Target, tail assembly protein (possibly a single domain of it): MNTFTVNGKEYKAKAFDFNLVCDLEDMGISLEQAGKKPMSMVRAYFGLCAEKGIKFAGKEMEAHIIGGGTFDDIMSAISDEMEKSDFFRSLKKKAETEDAENQTEAK

Starting nanobody, numbered sequentially along the chain: QVQLVESGGGLVQVGGSLRLSCVVSGSHIGMAILGWYRQAPGKRREMVADINAIGTTNYAGSVKGRFTISRDNAKKTSYLQMNNVKPEDTGVYYCRLEGLRIYWGQGTQVTVSS

This is the structural model for those sequences.
């Protein structure tokens, strides 16, 4: 079971399925841009895992860091769930195929 | 203690192919943007290619159709496949990781000879 700790409490990592990706987008997180907004992504993902929203997630992440914690555990959990996800893997394969076709075909 | 180590550089003839690898240690890369930049002597470091978490790629116009970036998250590695190389591709190639911070490798030399 994939878990992570924030502010001394353990949470289950949510799978990167279609609903999670849609929830992140509804919260303003584009997967295209997640790498450019890593703290916002962490807050949104954690809020979904805790089922308590971004205000709670932000306060807990702040307390976690102030208390000497790091981002490493939750970011590891996110990376693991992205790697496990058949849906997310299928998305990546489609994007790679479309990029290759666009490079070789006149539009 | 994040480290990026490039390999695969060297001498390659015009029109030839070369594959660069970048192994990341000390960080998970699932959310990261992985990239390759290059620098010729006396010039600014320029973007060559990058790839985001969902596999979307971007290329400099000068390499589009000839170079391909890819990533293997399980091996924490990015690759740059360089095909049909030209003299202007000569330079030091750096891998780049954009996560909570931006990290650079030490670089690997690519020299295209005629």
């Amino acid at each position: 079971m994939n878990t992570f700790t924030v502010n001394g409490k353990e949470y289950k990592a949510k799978a990167f399925d279609f609903n999670l990706v849609c929830d992140l987008e509804d919260m303003g997180i584009s997967l295209e841009q997640a790498g450019k907004k890593p703290m916002s992504m962490v807050r949104a993902y954690f809020g979904l895992c805790a089922e308590k929203g971004i205000k709670f997630a932000g306060k807990e992440m702040e307390a976690h860091i102030i208390g000497g914690g790091t981002f490493d555990d939750i970011m590891s959990a996110i990376s693991d769930e992205m790697e496990k996800s058949d849906f997310f893997r299928s998305l990546k394969k489609k994007a790679e195929t479309e990029d290759a076709e666009n490079q070789t075909e006149a539009k | 203690q994040v480290q990026l180590v490039e390999s695969g550089g060297g001498l390659v003839q015009v029109g030839g192919s070369l594959r660069l690898s970048c192994v990341v240690s000390g960080s998970h890369i699932g959310m990261a943007i992985l990239g390759w930049y290059r620098q010729a002597p006396g010039k600014r470091r320029e973007m060559v290619a990058d790839i985001n978490a969902i596999g979307t790629t971007n290329y400099a116009g000068s390499v589009k159709g000839r170079f391909t970036i890819s990533r293997d998250n399980a091996k924490k590695t990015s690759y740059l496949q360089m095909n049909n190389v030209k003299p202007e591709d000569t330079g030091v190639y750096y891998c780049r990781l954009e996560g909570l911070r931006i990290y650079w490798g030490q670089g690997t030399q690519v020299t295209v000879s005629s």

All structures and effects were computed, with each outcome drawn from a comparison of predicted interfaces rather than from measurement.

## Mutant 1

N52H and E98W were made in the starting nanobody, the first template. N52 (CDR2) had hydrogen-bonded to target E32, including its backbone, and E98 (CDR3) had formed a salt bridge with target K36. When both were introduced, the predicted verdict for binding was impairment. The mutant could not be placed reliably on the target, perhaps because bulkier rings could not reproduce those polar links.

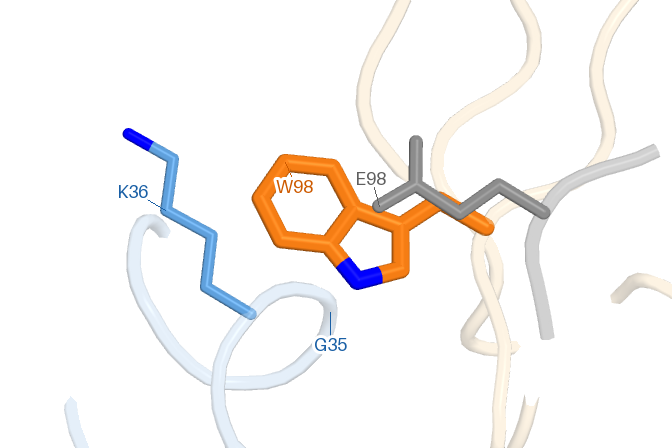
E98W beside target G35 and K36, with the old side chain gray, the new one orange and target residues blue. Only one of the repeated predictions is pictured each time, with dashes for its possible hydrogen bonds; the discussion ignores those that don't recur across predictions.

## Mutant 2

G55W and T56R altered CDR2, where G55 had only grazed target K92, A95, E96 and D99, and T56 had hydrogen-bonded to target E32. Their effect on binding was a probable improvement, and the mutant became the template. W55 lay against target F88 and K92, R56 formed a salt bridge with E32, and nanobody Y59 gained a hydrogen bond to target D99. Added burial, charge pairing or both may have helped.

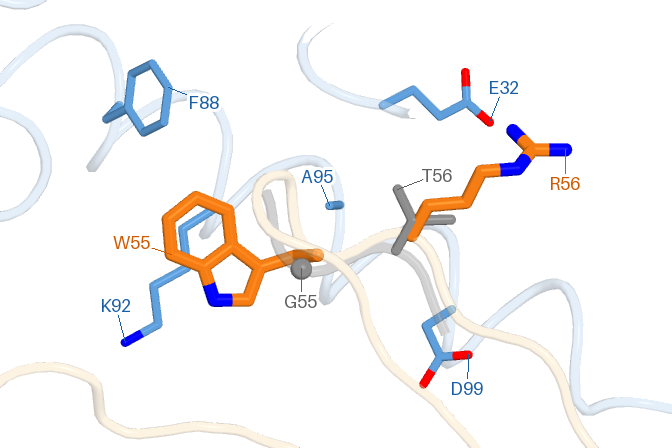
G55W and T56R with target E32, F88, K92, A95 and D99.

## Mutant 3

I33L replaced a CDR1 residue resting on target G35 and K36, and E98D shortened the acid paired with K36. With these mutations, predicted binding came out far weaker than for the template. L33 held no consistent contact, and D98 lost the salt bridge and merely brushed target G35. Although both changes were conservative, branching and reach appeared to matter here.

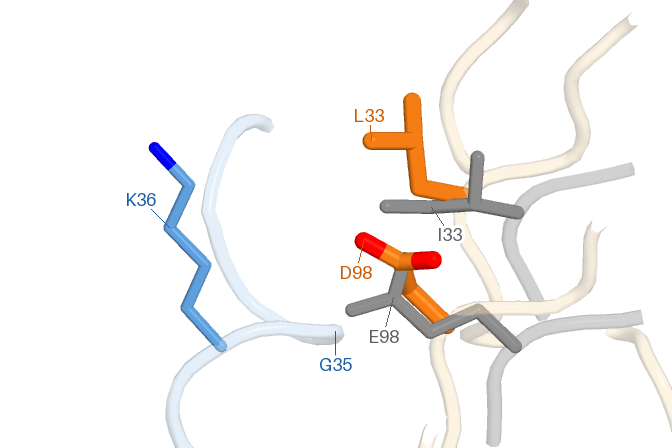
I33L and E98D near target G35 and K36.

## Mutant 4

G30Y and L100F changed CDR1 and CDR3. The G30 backbone had hydrogen-bonded to target S79, and L100 had contacted target P38, F71 and M75. Once they were introduced, the computed verdict was improved binding, and both were carried forward. Y30 covered target S79, M82 and E83 and hydrogen-bonded to E83, while F100 kept the leucine's partners and added target M39. The larger ring plausibly filled this hydrophobic patch better, though neither mutation was tested alone.

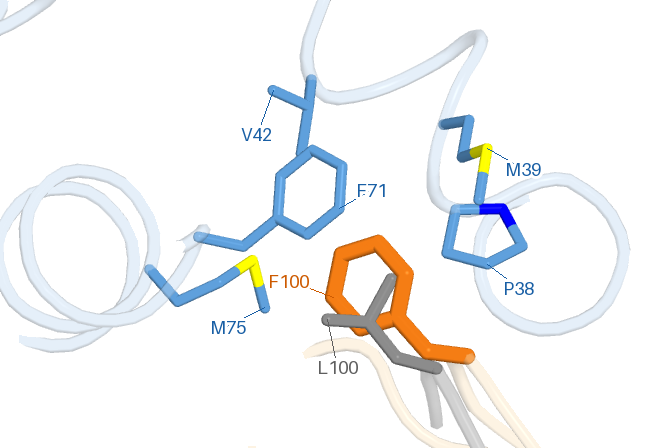
L100F among target P38, M39, V42, F71 and M75.

## Mutant 5

N52L and Y59L removed two polar CDR2 side chains, which had hydrogen-bonded to the backbone of target E32 and to target D99, respectively. The probable effect on binding was a large impairment. No trustworthy arrangement of the complex emerged. A leucine side chain cannot donate hydrogen bonds and was presumably a poor neighbor for these acidic residues.

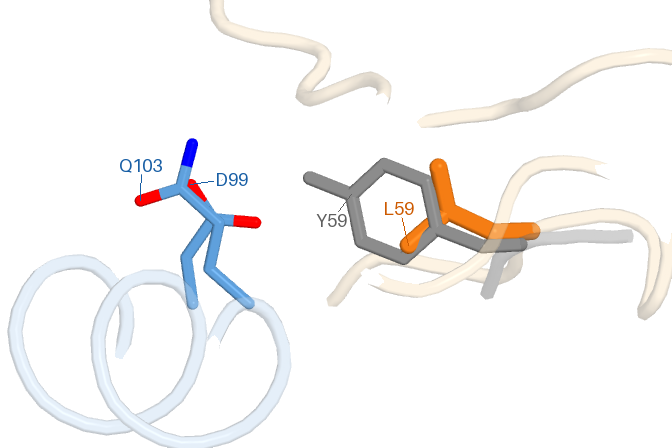
Y59L near target D99 and Q103.

## Mutant 6

R56T and F100L restored two starting residues, replacing the arginine paired with target E32 and the ring against target P38, M39, F71 and M75. With both reversions, modelled binding was far weaker than for the template. T56 scarcely reached E32, and L100 retained only P38 and F71. Since Y30 and W55 remained, at least one of R56 and F100 appeared important.

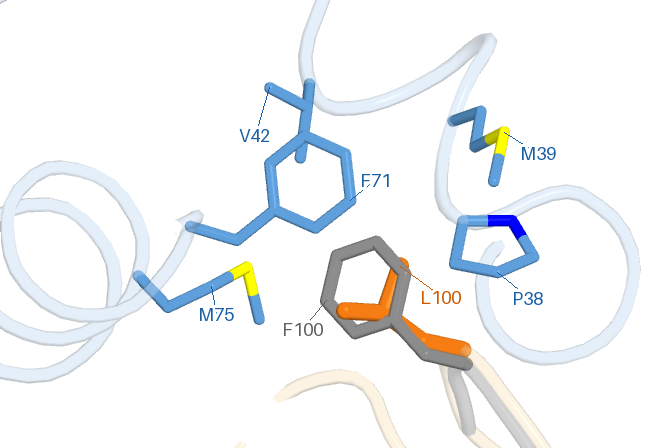
F100L with target P38, M39, V42, F71 and M75.

## Mutant 7

N52H was combined with I54L in CDR2. N52 had bonded to the backbone of target E32, and I54 had nestled against target L31, E32 and F88. On their introduction, the predicted verdict was severely impaired binding. H52 lost the hydrogen bond, and L54 kept L31 and F88 but left E32. The loop's fit around E32 seemed sensitive to side-chain shape.

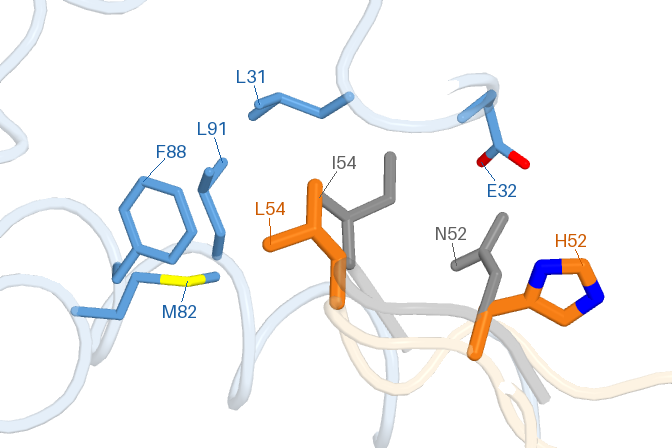
I54L and N52H beside target L31, E32, M82, F88 and L91.

## Mutant 8

H28D and I54D placed acids in CDR1 and CDR2. H28 had touched target M75 and hydrogen-bonded to S76, while I54 had met target L31, E32 and F88. A large impairment of binding was the probable result. D28 bonded to target S79 instead, and D54 retained only L31. A charge among hydrophobic residues, close to the acidic E32, was likely unfavorable.

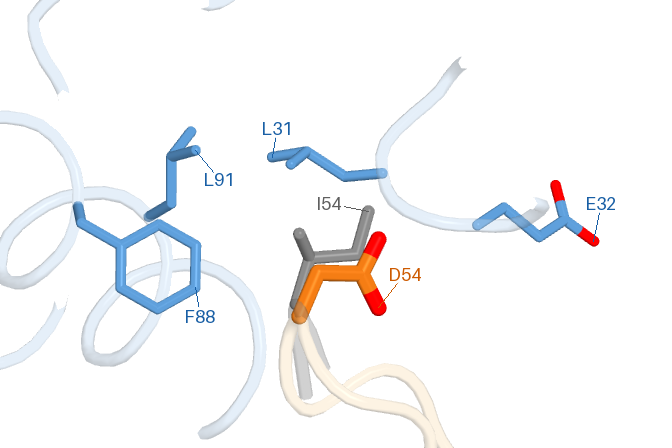
I54D with target L31, E32, F88 and L91.

## Mutant 9

T57D replaced a CDR2 threonine hydrogen-bonded to target D99, and E98G removed the side chain paired with target K36. With this pair, computed binding fell far below the template's. The model found no dependable binding mode. D57 would have set one acid against another and glycine could not form the salt bridge, so either might have been responsible.

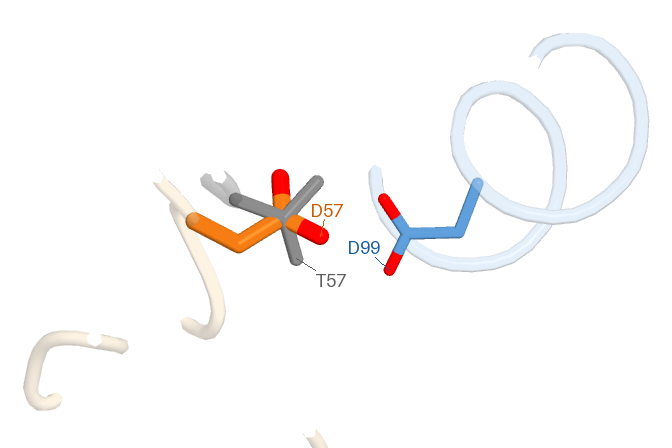
T57D beside target D99.

## Mutant 10

W55R and F100M exchanged two aromatics for flexible chains. W55 had leaned on target F88 and K92, and F100 on target P38, M39, F71 and M75. When both were made, the predicted verdict was a large impairment of binding. The nanobody's position became uncertain. Repulsion between R55 and target K92, or loss of the ring at position 100, could have contributed.

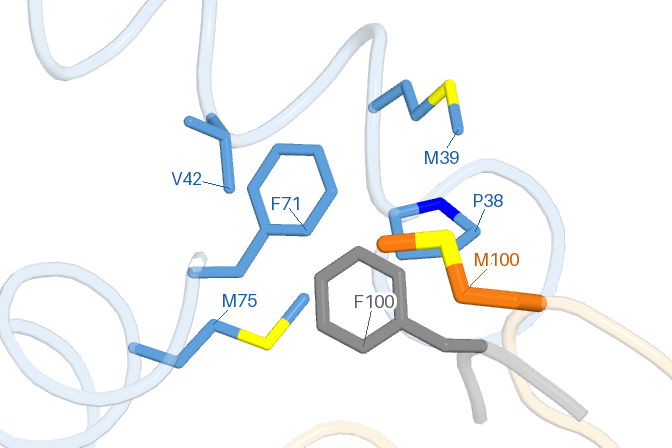
F100M among target P38, M39, V42, F71 and M75.

## Mutant 11

Y59T accompanied F100M, removing the tyrosine bonded to target D99 and the ring in the patch around target F71. Their probable effect was a severe loss of binding. T59 made no lasting contact, and M100 kept target P38, F71 and M75 but missed M39. Threonine was likely too short to reach D99, and methionine seemed to cover the patch less fully.

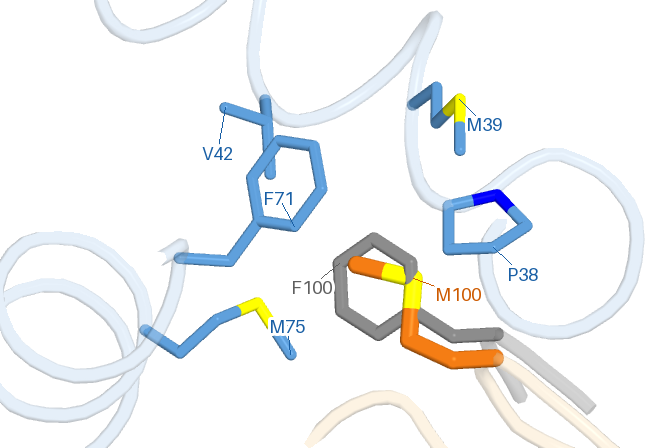
F100M in the vicinity of target P38, M39, V42, F71 and M75.

## Mutant 12

Y30G and W55D removed the rings lying on target S79, M82 and E83 and on target F88 and K92, respectively. With these, predicted binding came out about equal to the template's, and the template was kept. G30 regained its backbone bond to S79. D55 touched K92 but sat near the like-charged target E96, while R56 gained a salt bridge to target D99. Either the rings contributed little or the new contacts compensated.

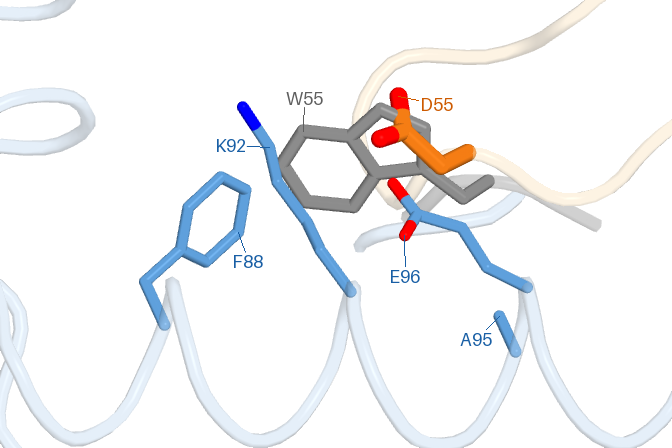
W55D with target F88, K92, A95 and E96.

## Mutant 13

Y30L and Y59R replaced tyrosines hydrogen-bonded to target E83 and D99, respectively. With their introduction, the modelled verdict was greatly impaired binding. L30 kept target S79 and M82 but lost E83, while R59 formed a salt bridge with D99 and touched target Q103. These contacts did not explain so large a drop, though the tolerance of glycine at position 30 in mutant 12 cast suspicion on Y59R.

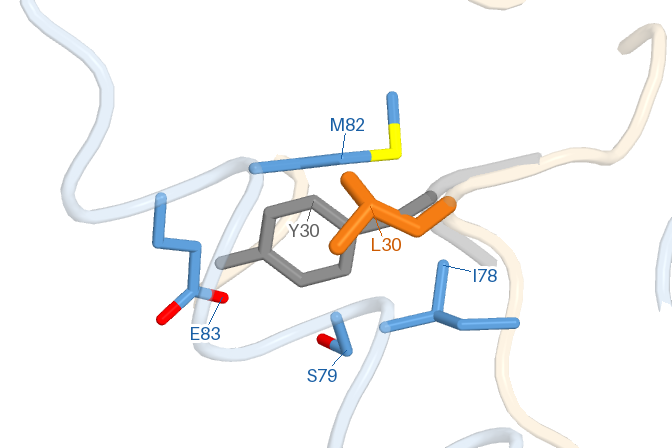
Y30L beside target I78, S79, M82 and E83.

## Mutant 14

I33L and R56F altered the residue against target G35 and K36 and the one paired with target E32. The probable outcome for binding was a large impairment. No reliable complex was obtained. Phenylalanine could not balance the charge of E32, and leucine may again have fitted poorly at position 33.

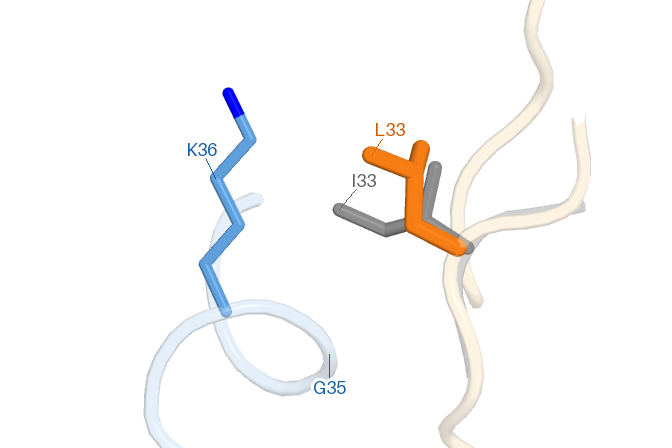
I33L near target G35 and K36.

## Mutant 15

Y30I replaced the tyrosine on target S79, M82 and E83, and G99D added an acid in CDR3, where glycine had skimmed target G35 and P38. With both, computed binding roughly matched the template's, and neither was retained. I30 kept S79 and M82, and the nanobody's new D99 remained marginal to the interface. The hydrogen bond to E83 thus appeared dispensable.

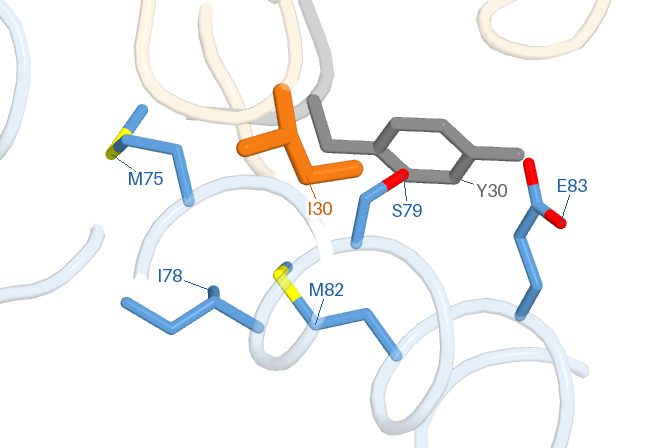
Y30I with target M75, I78, S79, M82 and E83.

## Mutant 16

A53L (CDR2) and G99L (CDR3) enlarged two small residues. A53 had made only glancing contact with target L31 and F88, and G99 with target G35 and P38. When these were introduced, the predicted verdict was greatly improved binding, and the mutant became the template. L53 settled against target L31 and A34, and L99 against target M75. The leucines probably buried underused hydrophobic surface, although their separate shares were unresolved.

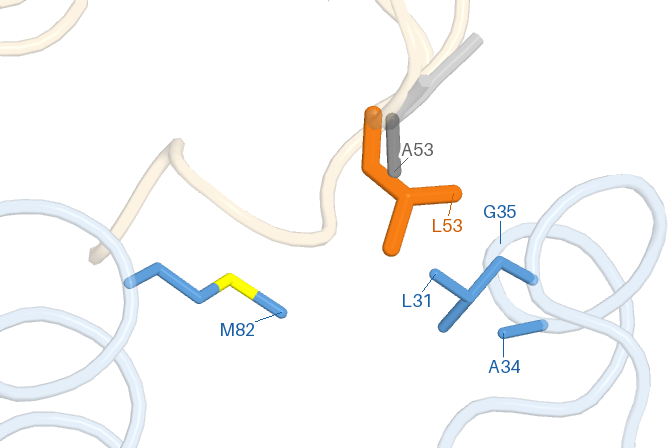
A53L beside target L31, A34, G35 and M82.

## Mutant 17

L99Q and F100L changed neighboring CDR3 residues. Both had touched target M75, and F100 had also met P38, M39 and F71. The probable consequence was a large impairment of binding. Q99 still reached M75, but L100 missed M39, and nanobody L53 lost target L31. A polar amide and a smaller side chain presumably suited this nonpolar surface less well.

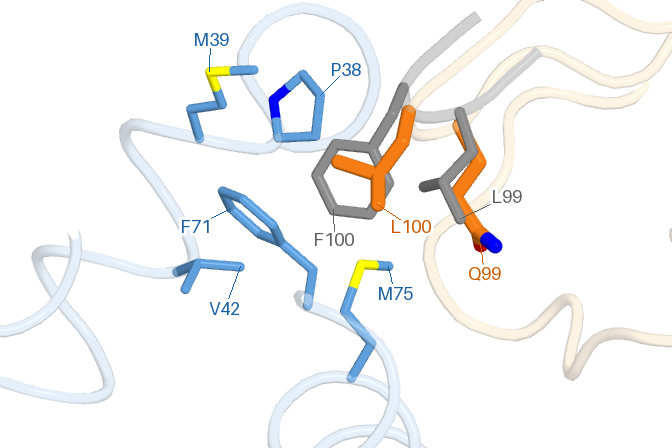
F100L and L99Q with target P38, M39, V42, F71 and M75.

## Mutant 18

N52T and L53Q replaced the asparagine bonded to the backbone of target E32 and the leucine against target L31 and A34. With these mutations, predicted binding came out far weaker than for the template. T52 had no stable partner, and Q53 traded hydrophobic contact for a hydrogen bond to the L31 backbone. That bond apparently did not offset the losses.

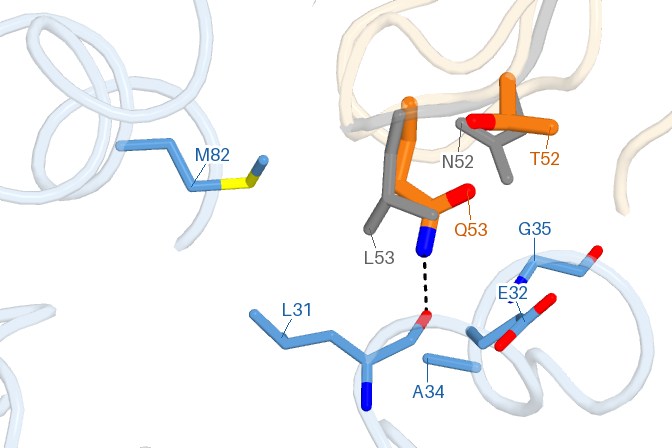
L53Q and N52T near target L31, E32, A34, G35 and M82.

## Mutant 19

I33Y and I54M replaced the isoleucines on target G35 and K36 and on target L31, E32 and F88. Once both were in place, the computed verdict was severely impaired binding. Each kept its partners, with Y33 adding a bond to the E32 backbone and M54 reaching target L91. However, nanobody R96 approached the like-charged K36, L53 lost target L31, and Y30 lost its bond to target E83. The longer side chains may have displaced their neighbors.

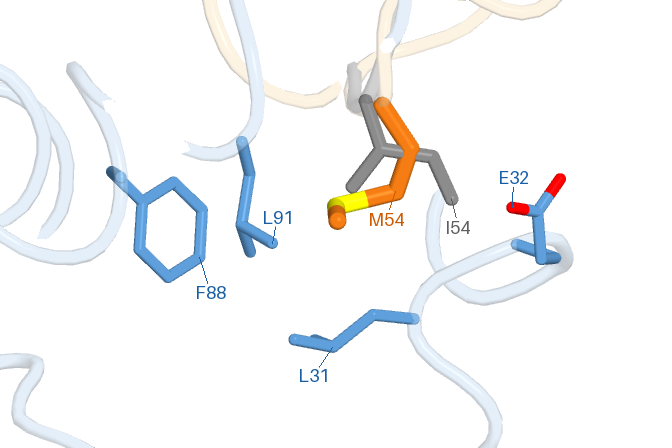
I54M with target L31, E32, F88 and L91.

## Final design

Mutant 16 was the best design overall, carrying G30Y, A53L, G55W, T56R, G99L and L100F. Its interface was modelled with confidence, and its predicted binding was far stronger than that of the starting nanobody.

Final sequence: QVQLVESGGGLVQVGGSLRLSCVVSGSHIYMAILGWYRQAPGKRREMVADINLIWRTNYAGSVKGRFTISRDNAKKTSYLQMNNVKPEDTGVYYCRLELFRIYWGQGTQVTVSS

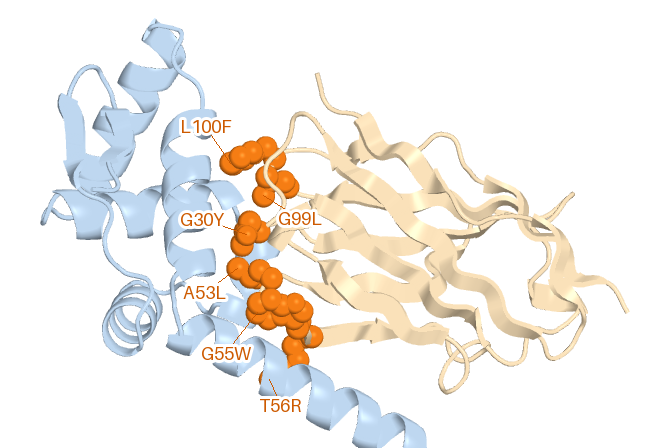
The final complex, with the target pale blue, the nanobody pale orange and side chains differing from the start as orange spheres.

## What the predictions favored

Because mutations came in pairs, preferences at single positions remained inferences. The predictions favored hydrophobic coverage of two target regions. Around target P38, M39, F71 and M75, they preferred phenylalanine at nanobody position 100 and leucine at 99, alongside the unvaried M31. Around target L31, A34 and F88, they preferred leucine at 53 and isoleucine at 54. Isoleucine was also favored at 33, against target G35 and K36.

The favored polar partners had specific reach: nanobody N52 for the backbone of target E32, R56 for its charge, E98 for target K36 and Y59 for target D99. Positions 30 and 55 seemed more tolerant, as both aromatics could be removed together with little predicted change.

The predictions argued against polar or charged residues at nanobody positions 53 and 54, an acid at 57 facing target D99, and leucine or methionine in place of F100. Even conservative substitutions at 33, 52, 54 and 98 appeared only in mutants with weaker predicted binding, and an extra hydrogen bond or salt bridge did not by itself signal a better design.